# Changing a nanobody against a bacterial cytochrome c domain

A tyrosine, offering a broad ring and a polar hydroxyl from a helix, is the most distinctive residue of this site on a bacterial cytochrome c domain-containing protein.

Target: MRLHALLVITLVAACGEDVIGEDTAASCPPTDPPSFTNFGEAFFTSYCLDCHSQAKRGDDRNGAPVTIDFDTRSLVRENTSRIDKQAAFGPAAQNRLMPPSDHAAQPTDAERIRLGEYIGCEIGR

Starting nanobody: EVQLVESGGGLVQAGGSLRLSCVASGIILSDHLLAWYRQPPGNERDWVATIVGDIIRYADSVKGRFTVSRDNAKNTLYLQMNSLEPEDTATYYCWDLTSQIWGQGTLVTVSS

Predicted structure:
Amino acid sequence: MRLHALLVITLVAACGEDVIGEDTAASCPPTDPPSFTNFGEAFFTSYCLDCHSQAKRGDDRNGAPVTIDFDTRSLVRENTSRIDKQAAFGPAAQNRLMPPSDHAAQPTDAERIRLGEYIGCEIGR
Amino acid sequence: EVQLVESGGGLVQAGGSLRLSCVASGIILSDHLLAWYRQPPGNERDWVATIVGDIIRYADSVKGRFTVSRDNAKNTLYLQMNSLEPEDTATYYCWDLTSQIWGQGTLVTVSS
């Protein structure tokens, strides 16, 4: 536990390079499960594909790694752990690292919970 | 009771226009992730467009022809459909992904 005293400069904390959040432990709900068609496509298109799209090149990717894209269900399935730890809510974690804080819109808490459930469905949890 | 109710569907000639409405009751839509989906006859539901805040996205098949808008004062989502083609024939659904609530659908038929 690090004390956050008034005397301590709030700007001097050094963290490791790992800016990945925690596994949410979210599971697929037994009724009305989210799918790529009824949830994922709209979610990723709205919040993620500005940067994480195979259609984006160079500077248009805004720093997103070339191999990390969410245009299709298959691409999302290749990245489930990353998506979970960056953006999803679940019983074990509430991750808000993506989208970046300057993105024009942010998922609500309810939408992040549903994202965790969606990831749970994709991985069989 | 929470409901989304679509209206504005009907029969229209190719090249024509329609405006669909989706009125919400029992929930406030203003900051929700909202979407239009459509189900062509004999096919699965397909995503058409989304709106969240000022971000609006369209499926490639409708870009430039369809426009989504939201009137927060009326708690209503709109879909303006221009330059309609027979392939646009479908039941159109509004979908509140935030609350996970579907509307009942409104049928659009585009004749050649």

All structures and binding effects described here are predicted by computation, and none has been measured. Numbering runs sequentially along each chain, with no antibody scheme. Each mutant is built on and compared with the baseline, the best design so far.

## 1. G53K

G53K, in the binder's CDR2 loop, is predicted to improve binding and becomes the baseline. The starting design cannot be placed reliably on the target, whereas the mutant rests Lys53 against target Ala105. The lysine's hydrocarbon stem may supply nonpolar surface that glycine lacks.

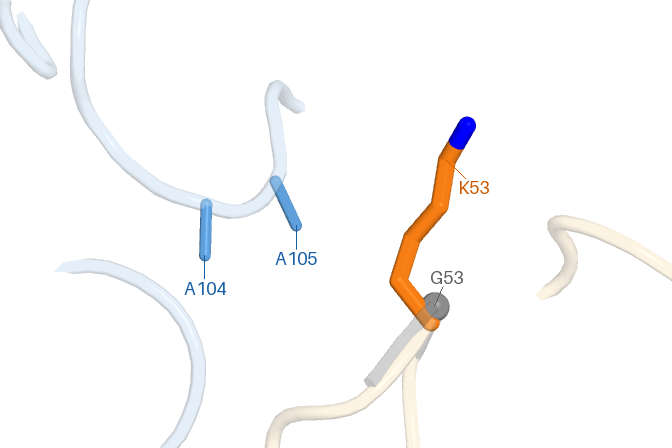
G53K beside target Ala104 and Ala105, with the old side chain gray, the new one orange and target residues blue. Here and below, any dashes link polar atoms that lie close in one sampled model; the text counts only contacts that most of the models share.

## 2. K53P

With K53P at the same position, computed binding goes down sharply. Lys53 lies against target Ala105, but the proline mutant has no dependable placement. Proline restricts the backbone and removes its amide hydrogen, which may distort CDR2. Lysine stays.

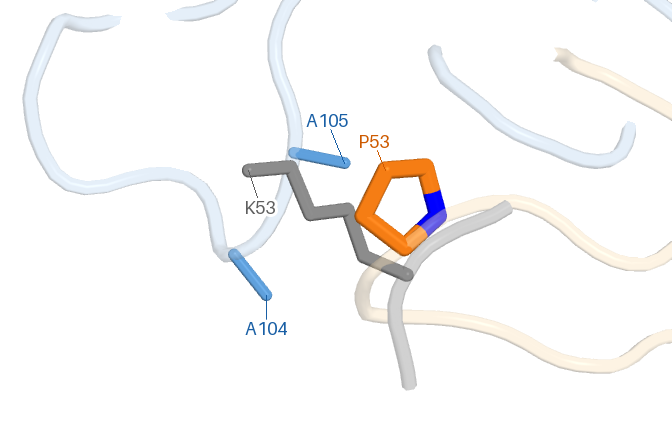
K53P overlaid on the earlier pose, near target Ala104 and Ala105.

## 3. R57K

The CDR2 change R57K ranks higher and is carried forward. Like arginine, Lys57 leans on target Thr45 and forms a salt bridge with target Asp50, although the hydrogen bond to the Thr45 backbone disappears. That bond seems dispensable, but the contacts do not explain the gain.

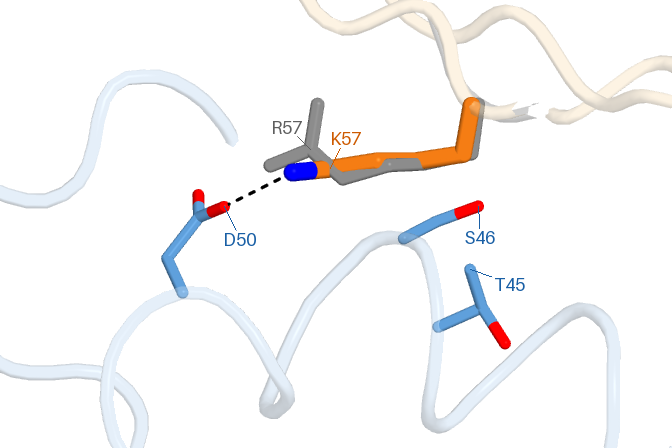
R57K with target Thr45, Ser46 and Asp50.

## 4. V52I

Predicted binding is reduced by V52I, in CDR2, so valine remains. Both side chains touch target Tyr47 and Ala105, but binder Leu97 loses contact with target Glu111. The added carbon may nudge the binder enough to loosen packing elsewhere.

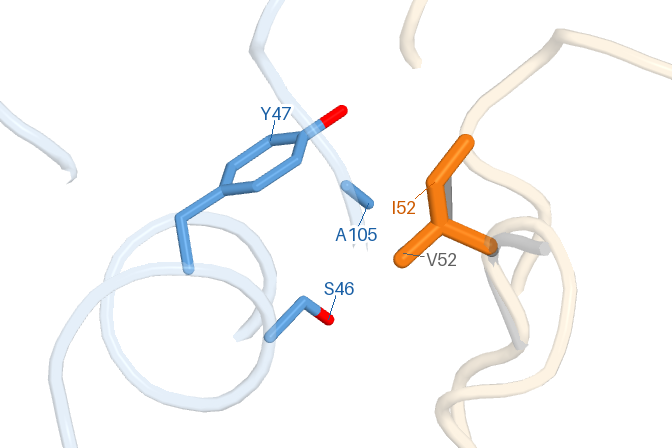
V52I with target Ser46, Tyr47 and Ala105.

## 5. L33H

L33H, in CDR1, is predicted to be strongly deleterious and is dropped. Leu33 nestles against target Ser46 and Tyr47, while the histidine mutant has no trustworthy binding geometry. A rigid, polar ring probably fits poorly where the nonpolar leucine sits.

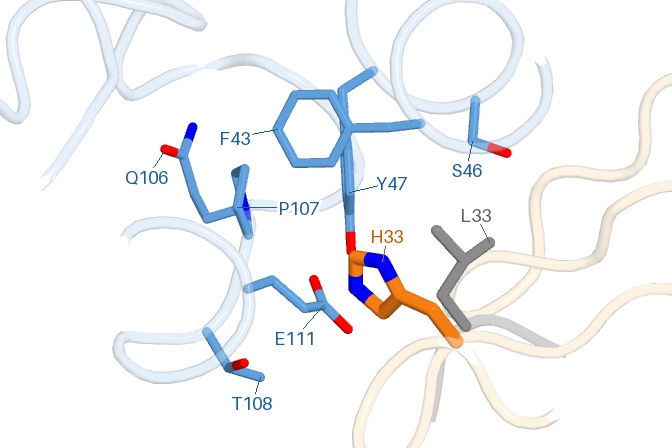
L33H overlaid on the earlier pose, near target Phe43, Ser46, Tyr47 and Glu111.

## 6. T98S

T98S, in CDR3, makes computed binding go up and joins the baseline. Thr98 touches and hydrogen-bonds to target Glu111; Ser98 bonds to target Thr108 as well as Glu111. Losing the methyl group may let the hydroxyl orient more freely.

Elsewhere, the binder's Leu33 backbone gains a hydrogen bond to target Glu111, and framework Trp47 meets target Ala42. Binder Tyr37 switches its hydrogen bond from the backbone of target Thr37 to that of Asn38, where binder Trp95 loses its own.

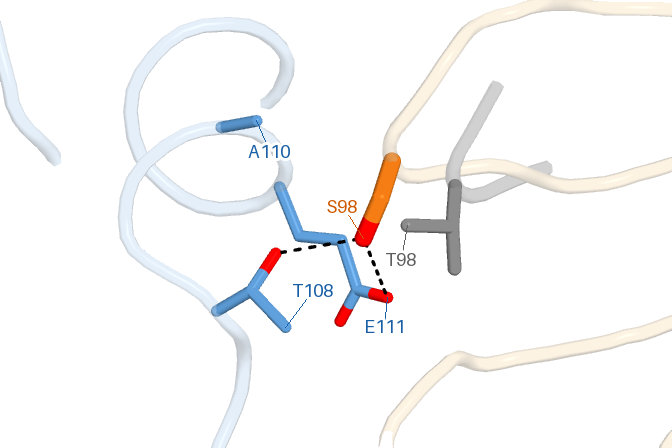
T98S with target Thr108, Ala110 and Glu111.

## 7. S98E

S98E, at the same position, ranks far lower. Glu98 keeps the hydrogen bond to target Thr108 and reaches target Ala110, but the bond to target Glu111 gives way to a close approach of negative charges. Repulsion is the likely cause, and binder Leu97 also parts from target Arg114. Serine is retained.

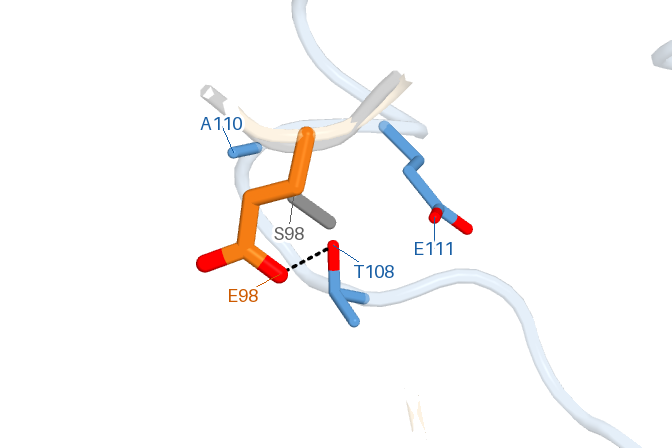
S98E with target Thr108, Ala110 and Glu111.

## 8. T50K

T50K, in CDR2, is predicted to impair binding severely and is discarded. Thr50 sits against target Ala42 and hydrogen-bonds to target Ser46, whereas the lysine mutant cannot be positioned with confidence. A long, charged side chain probably lacks room so close to the helix.

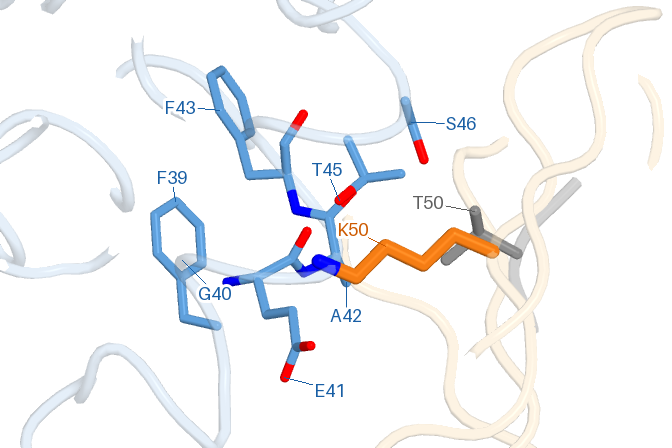
T50K overlaid on the earlier pose, near target Ala42, Phe43, Thr45 and Ser46.

## 9. V52T+Q100R

V52T+Q100R alters CDR2 and CDR3, and predicted binding is greatly reduced. Thr52 keeps valine's contact with target Tyr47 but loses Ala105. Gln100 hydrogen-bonds to target Arg114; Arg100 instead sets a positive charge beside it, while forming a salt bridge with target Glu117.

Among other rearrangements, binder Asp96 approaches the like-charged target Glu111, and binder Lys53 leaves target Ala105. Repulsion and disturbed packing may both contribute, so neither change can be blamed alone. Neither is kept.

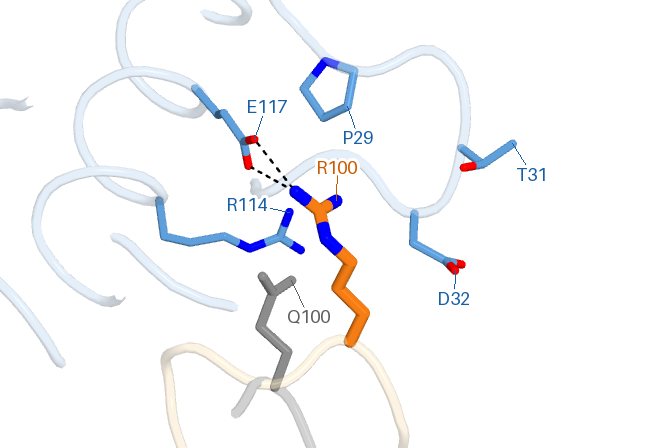
Q100R with target Asp32, Arg114 and Glu117.

## 10. W95M+Q100N

The CDR3 pair W95M+Q100N is predicted to be beneficial, and both changes enter the baseline. Trp95 lies against target Phe39, while Met95 has no consistent partner. Asn100 gives up glutamine's packing against target Arg114 but keeps the hydrogen bond and also bonds to target Asp32.

Binder Leu33 now reaches target Phe43, binder Leu97 leaves target Glu111 and Arg114, and binder Ser98 trades its bond to target Thr108 for packing against Glu111. The shorter amide may suit this charged patch, though its effect is not isolated.

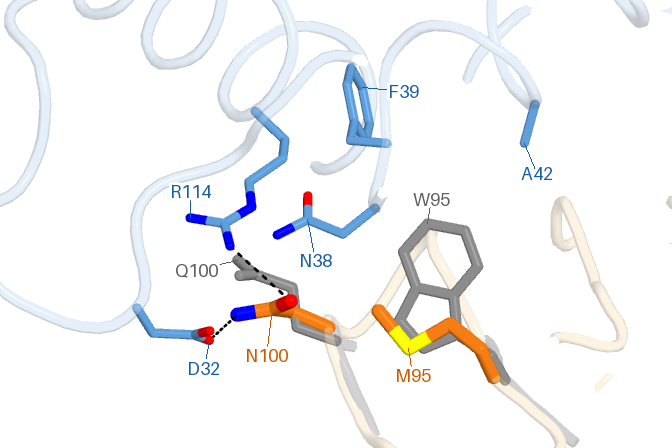
W95M+Q100N with target Asp32, Asn38, Phe39, Ala42 and Arg114.

## 11. L33V

With L33V in CDR1, computed binding goes down steeply. Leu33 contacts target Phe43 and Tyr47 and bonds through its backbone to Glu111; Val33 meets target Ser46 and Ala105 instead. The binder shifts, separating its Thr50, Val52 and Lys53 from target Ala42, Tyr47 and Ala105, respectively. Valine may be too short to hold the earlier arrangement, and leucine stays.

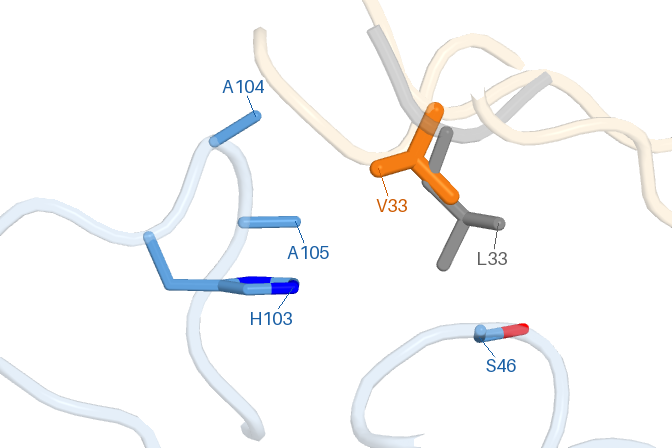
L33V with the old binder overlaid on the new pose, near target Ser46, His103, Ala104 and Ala105.

## 12. I55T

I55T, in CDR2, leaves predicted binding essentially unchanged and is not adopted. Ile55 rests on target Ala104, whereas Thr55 only grazes Ala104 and Ser46. Binder Ser98 regains its hydrogen bond to target Thr108. Either these effects offset each other or position 55 contributes little.

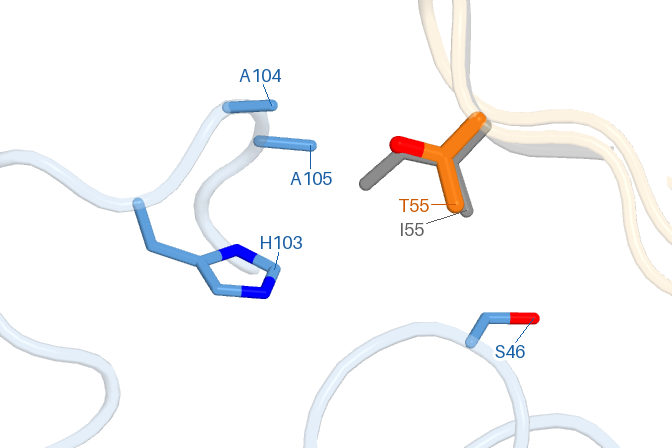
I55T with target Ser46, His103, Ala104 and Ala105.

## 13. L33M+L97S

L33M+L97S, spanning CDR1 and CDR3, ranks lower, so both leucines remain. Met33 preserves leucine's contacts and adds target Ala42. Ser97 touches target Glu111, giving up leucine's contact with target Phe39, and binder Ser98 exchanges packing against Glu111 for a bond to target Thr108. Uncovering the Phe39 ring is a plausible cost, but methionine may share the responsibility.

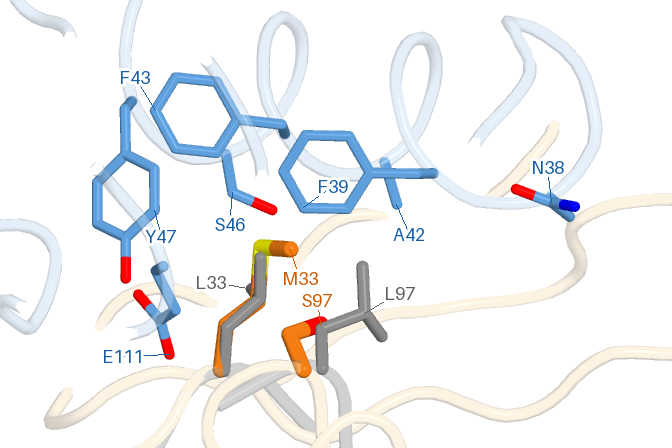
L33M+L97S with target Phe39, Ala42, Phe43, Tyr47 and Glu111.

## 14. D31N+I55L

With D31N+I55L, in CDR1 and CDR2, predicted binding is improved, and this mutant becomes the baseline. Asp31 only brushes target Thr108, and Asn31 is similarly light on target Tyr47, Gln106, Thr108 and Glu111. Leu55 gives up isoleucine's contact with target Ala104 and skims Ser46, His103 and Ala105.

Binder Ser98 recovers its bond to target Thr108, while binder Leu33 loses target Phe43. Removing a negative charge near Glu111 may help, but such faint contacts do not establish which change matters.

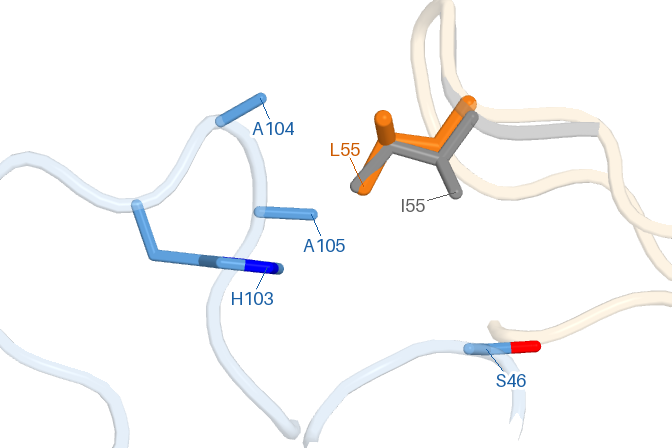
I55L with target Ser46, His103, Ala104 and Ala105.

## 15. L33Y+N100D

L33Y+N100D, in CDR1 and CDR3, is predicted to be highly deleterious and is set aside. In the baseline, Leu33 lies against target Tyr47 and Asn100 hydrogen-bonds to target Asp32; the mutant yields no reliable complex. Tyrosine may be too bulky, and aspartate may repel Asp32, but these effects cannot be separated.

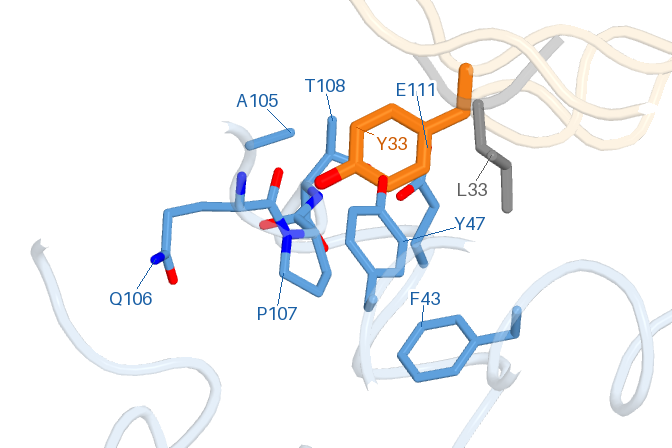
L33Y overlaid on the earlier pose, near target Phe43, Tyr47, Ala105 and Glu111.

## 16. T50S+L97F

T50S+L97F, in CDR2 and CDR3, is predicted to be about neutral, and the baseline stands. Ser50 keeps the hydrogen bond to target Ser46 but loses threonine's contact with Ala42. Phe97 retains target Phe39 and extends to Ala42 and Glu111. Binder Leu33 gains target Phe43 and Ser46, while binder Asn100 loses its bond to target Asp32. Gains and losses may cancel.

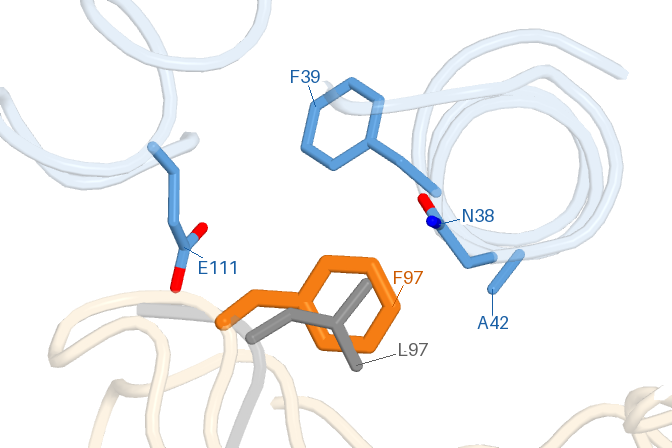
L97F with target Asn38, Phe39, Ala42 and Glu111.

## 17. H32Y

The CDR1 change H32Y is predicted to impair binding, so histidine stays. Both rings make only glancing contact with target Thr108 and Glu111, but binder Ser98 loses its hydrogen bond to Thr108. The larger ring may act indirectly by disturbing CDR3.

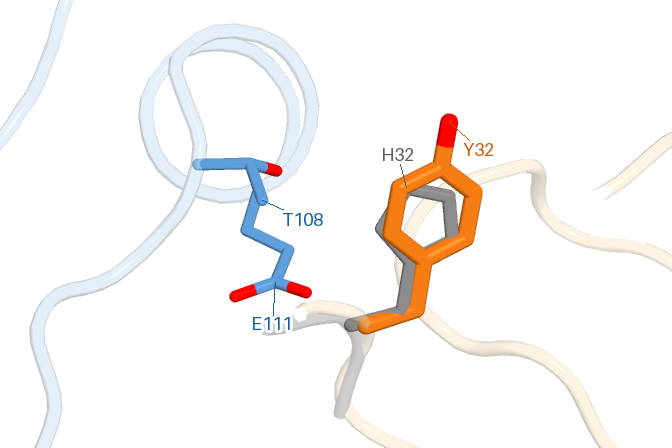
H32Y with target Thr108 and Glu111.

## The resulting design and what the target favors

The best design is mutant 14, carrying D31N+G53K+I55L+R57K+W95M+T98S+Q100N. It ranks far higher than the start, and its interface is predicted with confidence.

Final nanobody: EVQLVESGGGLVQAGGSLRLSCVASGIILSNHLLAWYRQPPGNERDWVATIVKDLIKYADSVKGRFTVSRDNAKNTLYLQMNSLEPEDTATYYCMDLSSNIWGQGTLVTVSS

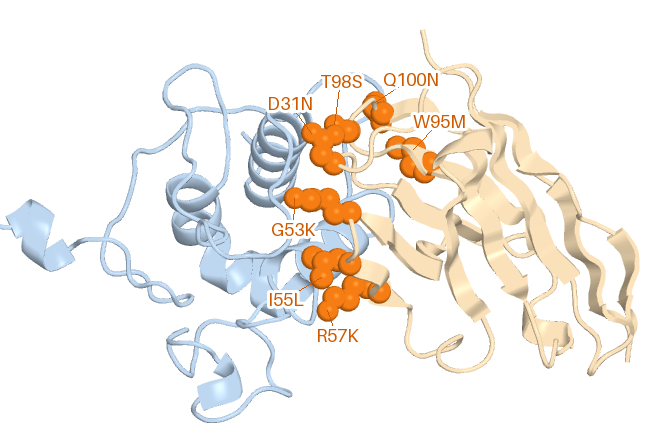
The whole final complex, with the target pale blue, the binder pale orange and side chains that differ from the start as orange spheres.

The predictions favor nonpolar contact along the target's Phe39 to Tyr47 stretch and the nearby Ala105 loop. Leucine at binder position 33, against target Tyr47, does much better than histidine or valine. Binder Val52, on target Ala105, is preferred to isoleucine, and lysine is the best residue tried at 53. Binder position 97 appears to want a hydrophobic side chain over target Phe39. The framework also takes part, with Trp47 against target Glu41, Ala42 and Thr45, and Tyr37 bonded to the backbone of target Asn38.

Around that packing, the predictions favor compact, neutral hydrogen-bonding groups: binder Thr50 for target Ser46, binder Ser98 for target Thr108 and Glu111, and binder Asn100 for target Asp32. Binder Lys57 supplies the complementary charge for target Asp50. Support for the binder's Asn31, Leu55, Met95 and Asn100 is less direct, since each arrives in a paired change.

The predictions disfavor proline at binder position 53, lysine at 50, tyrosine at 32 and glutamate at 98, beside target Glu111. Either charge at binder position 100 also looks risky, with target Asp32 and Arg114 both nearby, although that evidence comes only from double mutants.